# Reshaping a minibinder for the DnaA C-terminal domain

The starting design is a helical minibinder of 63 residues that rests its first two helices against a Paracoccus protein containing the C-terminal domain of the chromosomal replication initiator DnaA.

Target sequence: MTPAQIEEARAIAAQPGRAAVMRAIRDVSAQSGVPVGAIMGHDRRPRIVAARHLAMRVAHDAGVPLAEIGRVMGRDHTSVMHAVRKSPIRTEVRG

Starting binder: PSREFREMLYEFFKFFYRQDPDAERIKRELLEALSEDFEEEGMSREEAWELLEEIAREVEAEQ

Modelled complex:
């Protein structure tokens, strides 16, 4: 194997995570009507934030690491973690 | 292609370019990641590449 072949294989292997995030954002944008730029931006209006967080959840459910999601969306991984975190402690009493 | 689709490509390219200004890699990543979207827009692979090159030039000119 040549160095060029190794580099190509690494680039291909790295693509699935970024591709999954882009697809998640595309899908959420199509479903919600929120433009991709707004999902990726800093607008804090509740509808836009909800779409952004949903995109992060979709990507995470597809297996993308939080750090990768953050890189694609310009967020630090802690913010992504809060958005996608499912507490192991559920609301056990439903009223 | 739809204006919304082109805007999506631009936003993705811009974010990736700011993180790592490797336009060739970014064009290839977008072409592959969004291949189904390009097909739905009725674009051949060649047409998709040409659009990505146009977008790359726009983003590079802004830097």
């Amino acid at each position: 194997m040549t160095p060029a072949q190794i580099e190509e294989a690494r680039a291909i292997a790295a693509q699935p995570g970024r591709a999954a995030v882009m697809r998640a954002i595309r899908d959420v944008s199509a479903q919600s009507g929120v433009p991709v730029g707004a999902i990726m931006g800093h607008d804090r209006r509740p509808r836009i934030v909800a779409a952004r967080h949903l995109a992060m959840r979709v990507a995470h459910d597809a297996g993308v690491p939080l750090a990768e999601i953050g890189r694609v969306m310009g967020r630090d991984h802690t913010s992504v973690m809060h958005a996608v975190r499912k507490s192991p402690i559920r609301t056990e009493v439903r009223g | 292609p739809s204006r919304e689709f082109r805007e999506m490509l631009y936003e993705f390219f811009k974010f990736f370019y700011r993180q790592d200004p490797d336009a060739e890699r970014i064009k290839r990543e977008l072409l592959e990641a969004l291949s189904e979207d390009f097909e739905e827009e009725g674009m051949s692979r060649e047409e998709a590449w040409e659009l990505l090159e146009e977008i790359a030039r726009e983003v590079e000119a802004e830097q």

All structures and binding outcomes here are computer predictions, not measurements.

Binder helix 1 lays M8, F12, F15 and F16 across a hydrophobic patch formed by target M22, I25, V36 and M40. From helix 2, L30 and L34 also meet target M22, while E29 and D37 form salt bridges with target R18 and R26, respectively. Each round makes swaps in the current lead, initially this design.

## Round 1

We log F to L at position 12 and R to Y at position 25, and predicted affinity worsens sharply. Binder F12 touches all four patch residues, whereas R25 has no steady contact. Leucine may cover the patch poorly, but the variant cannot be placed reliably and neither swap is isolated.

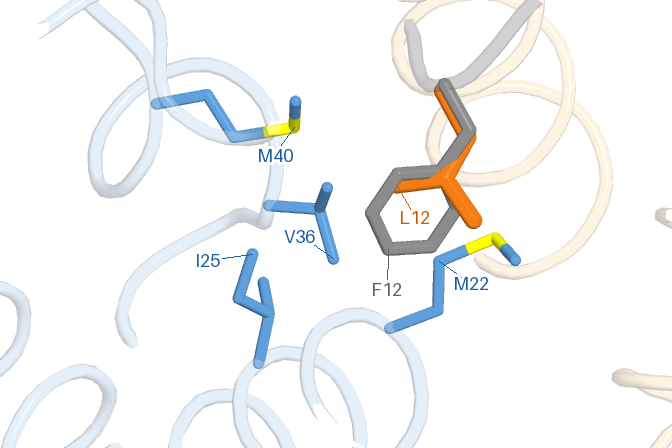
F to L at position 12, overlaid on the earlier pose, with the old side chain gray, the new one orange, and target M22, I25, V36 and M40 blue. The close-ups each come from a single predicted structure, whose polar contacts are dashed; the text counts only contacts that most of the models share.

## Round 2

The variant with F to L at position 15 and F to I at position 16 shows reduced predicted binding. The original rings rest on target M40 and M22, respectively. Both replacements are hydrophobic, yet no clear pose emerges, suggesting that size or shape also matters.

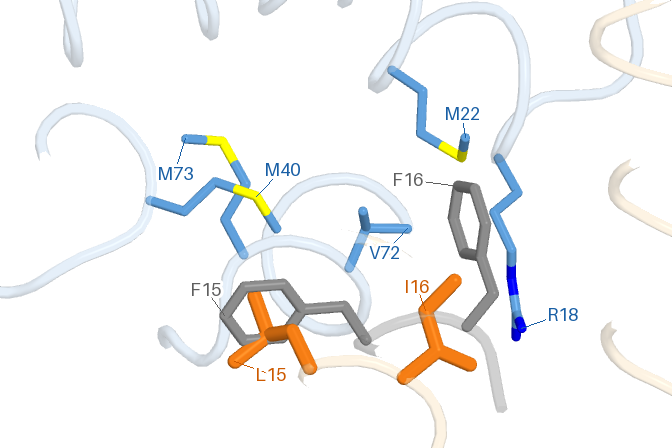
F to L at position 15 and F to I at position 16, near target M22 and M40.

## Round 3

Swapping Q to V at position 19 and D to G at position 37 makes modelled binding weaker. Binder Q19 only grazes target R71 and V72, while D37 pairs with target R26. Glycine removes that charge and tends to loosen helices, a plausible cause, though the new contacts are uncertain.

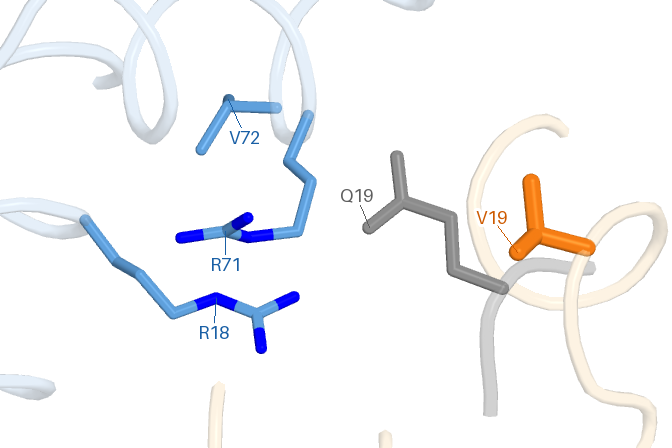
Q to V at position 19, with target R18, R71 and V72.

## Round 4

If the binder acquires F to V at position 16, the complex is expected to be much less stable. No dependable pose remains. Valine is short and favors helices poorly, so it may fail to replace the ring against target M22.

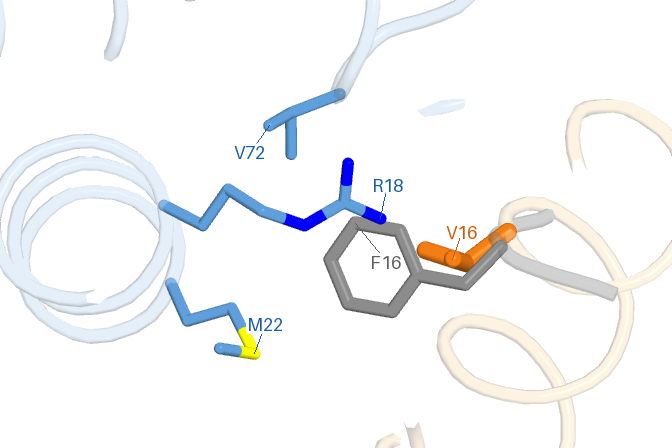
F to V at position 16, overlaid near target R18, M22 and V72.

## Round 5

Applying F to A at position 16 and D to A at position 37 yields a far looser predicted binder, with no settled placement. The swaps remove both the ring on target M22 and the charge facing target R26. Since alanine suits helices, lost interactions are the likelier explanation.

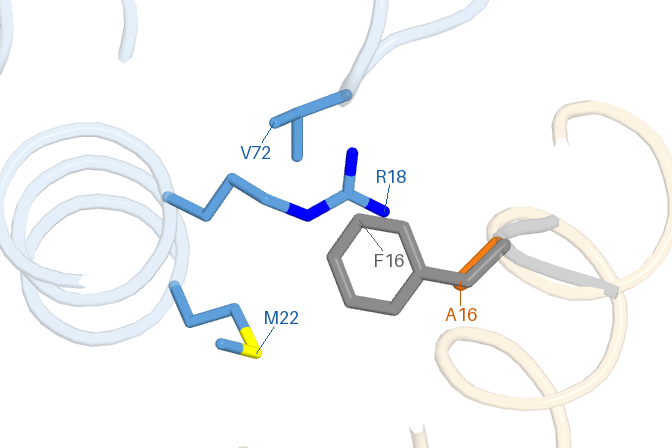
F to A at position 16, overlaid near target R18, M22 and V72.

## Round 6

The variant with E to V at position 29 and A to V at position 33 loses predicted affinity. Valine cannot keep the salt bridge to target R18, and it may crowd target A19 where binder A33 sits. Without a trustworthy pose, both remain guesses.

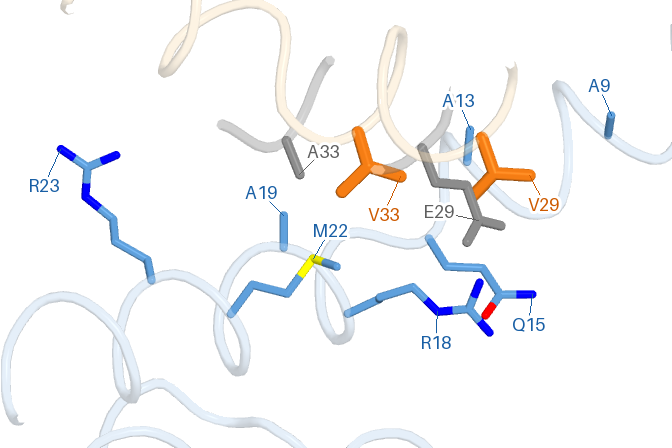
E to V at position 29 and A to V at position 33, near target Q15, R18, A19 and M22.

## Round 7

Next come F to Y at position 16 and L to H at position 30, and computed affinity falls steeply. Both original residues touch target M22. The new arrangement is unclear, but two more polar groups may suit that methionine badly.

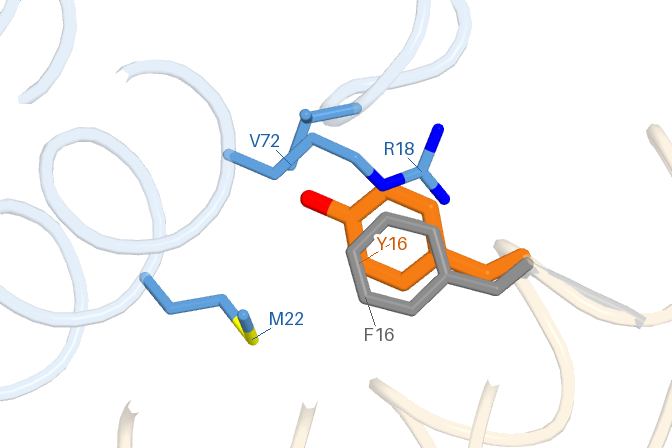
F to Y at position 16, overlaid near target R18, M22 and V72.

## Round 8

The variant with F to M at position 12 shows weaker predicted binding. A flexible chain replaces the ring on target M22, I25, V36 and M40. The position stays hydrophobic, and there is no reliable pose to explain the loss.

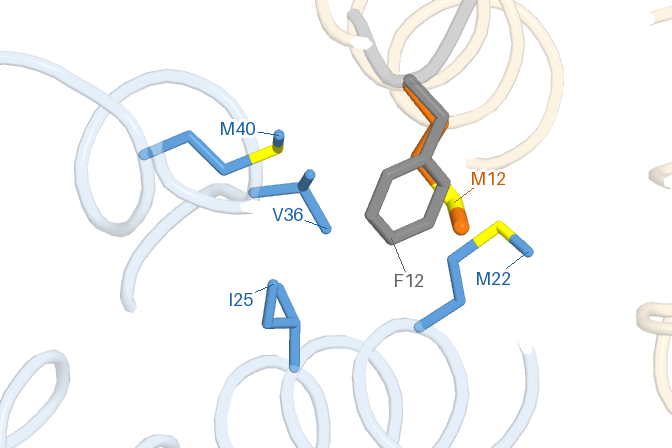
F to M at position 12, overlaid near target M22, I25, V36 and M40.

## Round 9

Swapping E to L at position 11 and E to D at position 29 weakens modelled binding. Binder E11 lies against target V36 and G37, and leucine removes its charge. Aspartate stays negative but may be too short for target R18. The pose is uncertain, and either swap could be responsible.

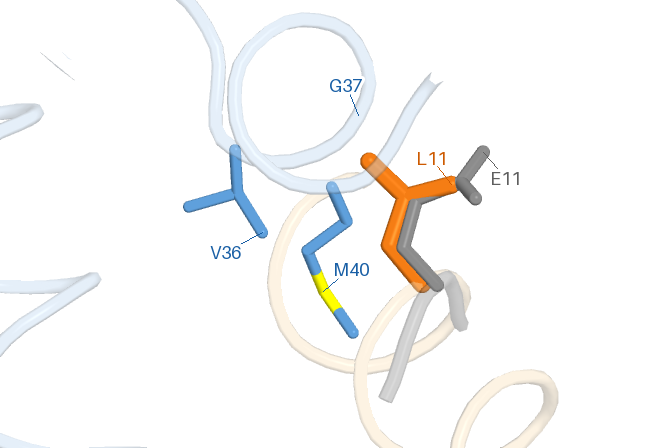
E to L at position 11, overlaid near target V36, G37 and M40.

## Round 10

With R to A at position 25, the complex is predicted to be less stable. This helix 2 arginine has no lasting target contact and the variant has no firm placement, so contacts do not explain the result.

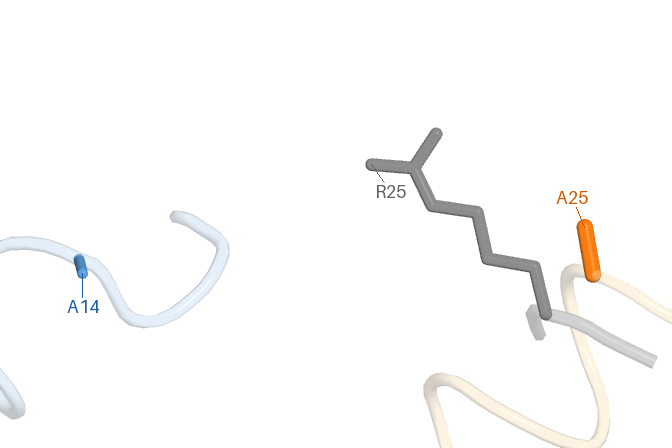
R to A at position 25, with target A14.

## Round 11

Applied alone, F to Y at position 16 yields a looser predicted binder with an unresolved pose. The added hydroxyl may be awkward to bury near target M22. The loss is milder than in round 7, suggesting that histidine at binder position 30 carries its own cost.

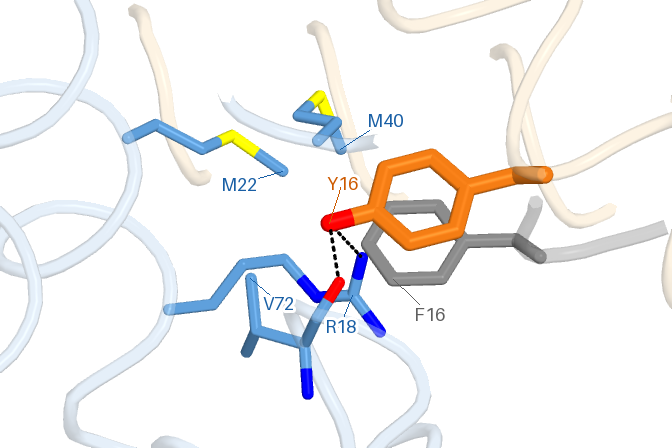
F to Y at position 16, with target R18, M22, M40 and V72.

## Round 12

The variant with F to M at position 16 loses computed affinity and cannot be placed with confidence. Methionine is large and hydrophobic, so the surface around target M22 seems to prefer a flat, nonpolar ring. The starting design remains the current lead.

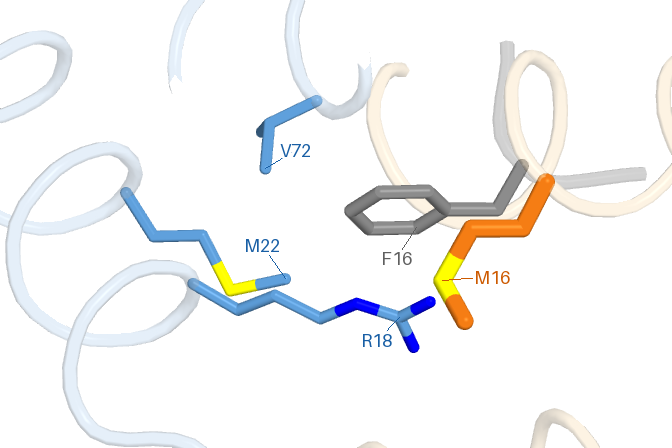
F to M at position 16, with target R18, M22 and V72.

## Round 13

We log R to E at position 45, and predicted affinity improves greatly. The position lies on binder helix 3, and neither side chain contacts the target steadily, so direct contacts offer no explanation. Reversing the charge might suit the arginine-rich target at long range, or steady the binder's fold. This variant becomes the current lead.

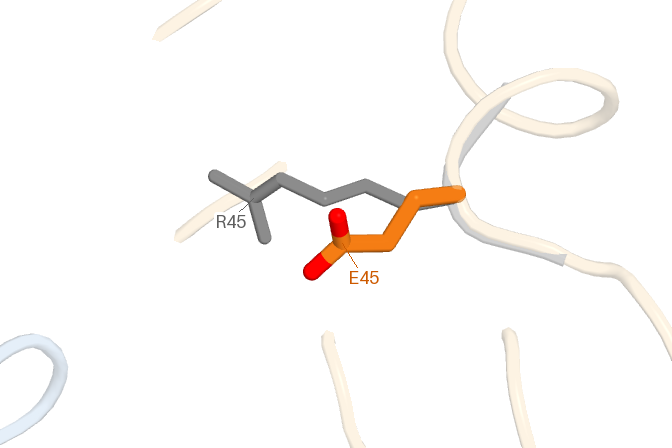
R to E at position 45, with the old binder overlaid on the new pose and no target residue close enough to draw.

## Round 14

The variant with F to M at position 12 and R to A at position 25 shows improved predicted binding. Binder M12 keeps the ring's four target partners, and A25 brushes target R18. Elsewhere, binder F16 reaches target M40, binder E29 reaches target M22, and binder D20 gains a salt bridge to target R18. Binder E11 and A33 lose contact with target G37 and M22, respectively.

Each swap hurts the starting design on its own, so the gain may depend on their pairing, on binder E45, or on both. The current lead now carries all three swaps.

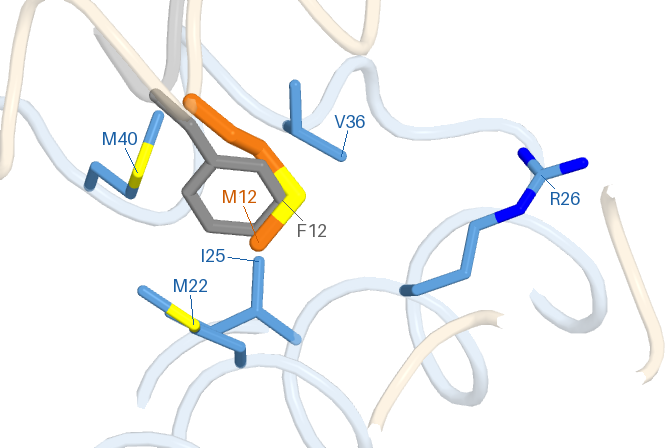
F to M at position 12, with target M22, I25, R26, V36 and M40.

## Round 15

Swapping F to L at position 16 and E to I at position 29 makes predicted binding weaker. In the current lead, F16 touches target R18, M22, M40 and V72, of which leucine keeps only M22. Isoleucine still meets target Q15, R18 and A19 but gives up M22 and the salt bridge. New contacts elsewhere, including binder F15 on target V72, apparently fail to compensate.

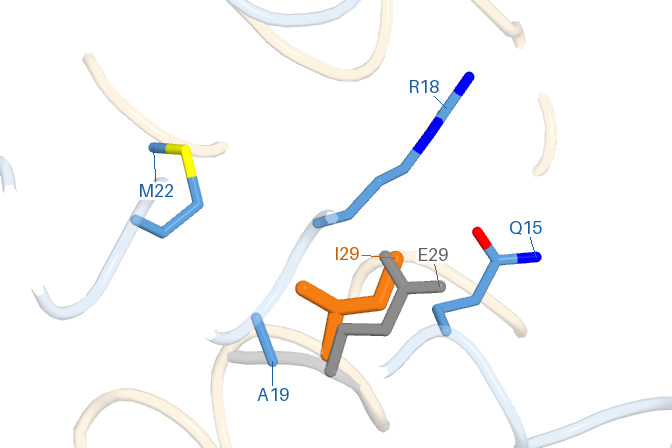
E to I at position 29, with the old binder overlaid on the new pose near target Q15, R18, A19 and M22.

## Round 16

Given M to Q at position 12 and E to N at position 29, the complex is expected to be far less stable. No convincing pose is found. Glutamine brings a polar amide to the hydrophobic patch, and asparagine removes the charge paired with target R18, so both could contribute.

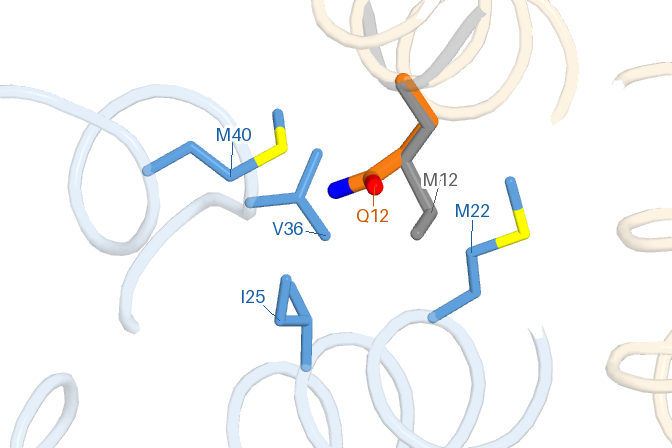
M to Q at position 12, overlaid near target M22, I25, V36 and M40.

## Round 17

Applying L to F at position 34 yields a looser modelled binder. In the current lead, leucine rests on target R26, while the ring also reaches target M22 and R23. However, binder D20 loses its salt bridge, and binder F16 and D37 lose packing against target M40 and R26, respectively. The added bulk may shift the interface, trading distant contacts for local ones.

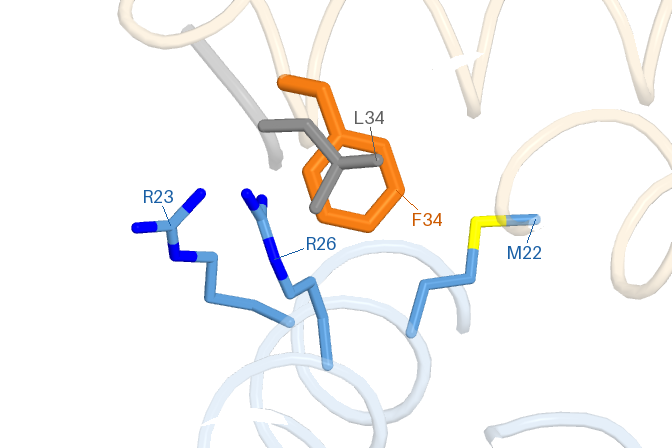
L to F at position 34, with target M22, R23 and R26.

## Round 18

The variant with E to F at position 29 loses a great deal of predicted affinity and has no well-defined pose. Glutamate lies along target Q15, A19 and M22 while pairing with target R18. A bulky, neutral ring cannot form that salt bridge and may fit poorly.

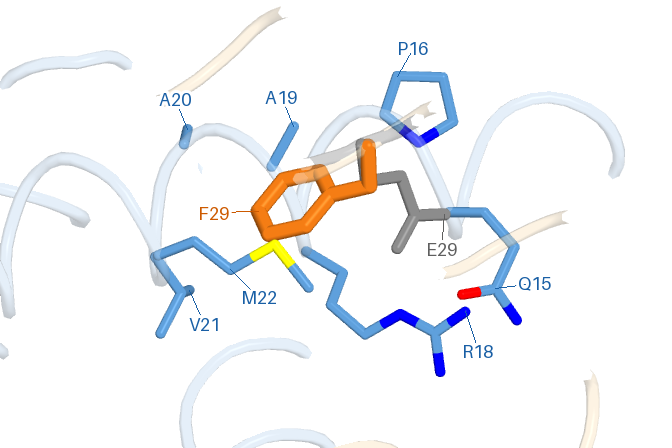
E to F at position 29, overlaid near target Q15, R18, A19 and M22.

## The final design and what the target wants

The best design comes from round 14, with F to M at position 12, R to A at position 25 and R to E at position 45. It is predicted to bind far better than the start, with a confidently modelled interface.

Final binder: PSREFREMLYEMFKFFYRQDPDAEAIKRELLEALSEDFEEEGMSEEEAWELLEEIAREVEAEQ

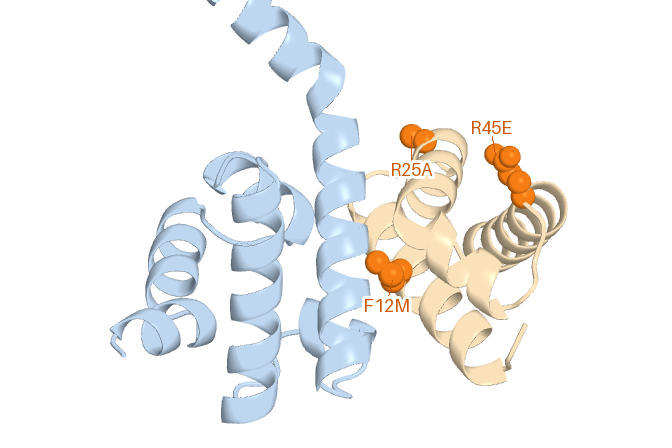
The final complex, with the target pale blue, the binder pale orange and the changed side chains as orange spheres.

The predictions favor a hydrophobic center, with binder M8, M12, F15, F16 and L30 covering target M22, I25, V36 and M40. Position 16 prefers phenylalanine over every replacement tried. Position 12 takes a large nonpolar residue, with methionine favored only alongside binder A25 and E45.

Around that center, they favor acidic side chains facing the target's arginines: binder D20 and E29 for target R18, and binder D37 for target R26. Away from the interface, glutamate is strongly preferred to arginine at binder position 45.

They argue against shrinking binder F16, replacing E29 or enlarging L34. On the less direct evidence of paired swaps, they also favor keeping binder D37 charged, A33 small, and polar groups out of positions 12 and 30.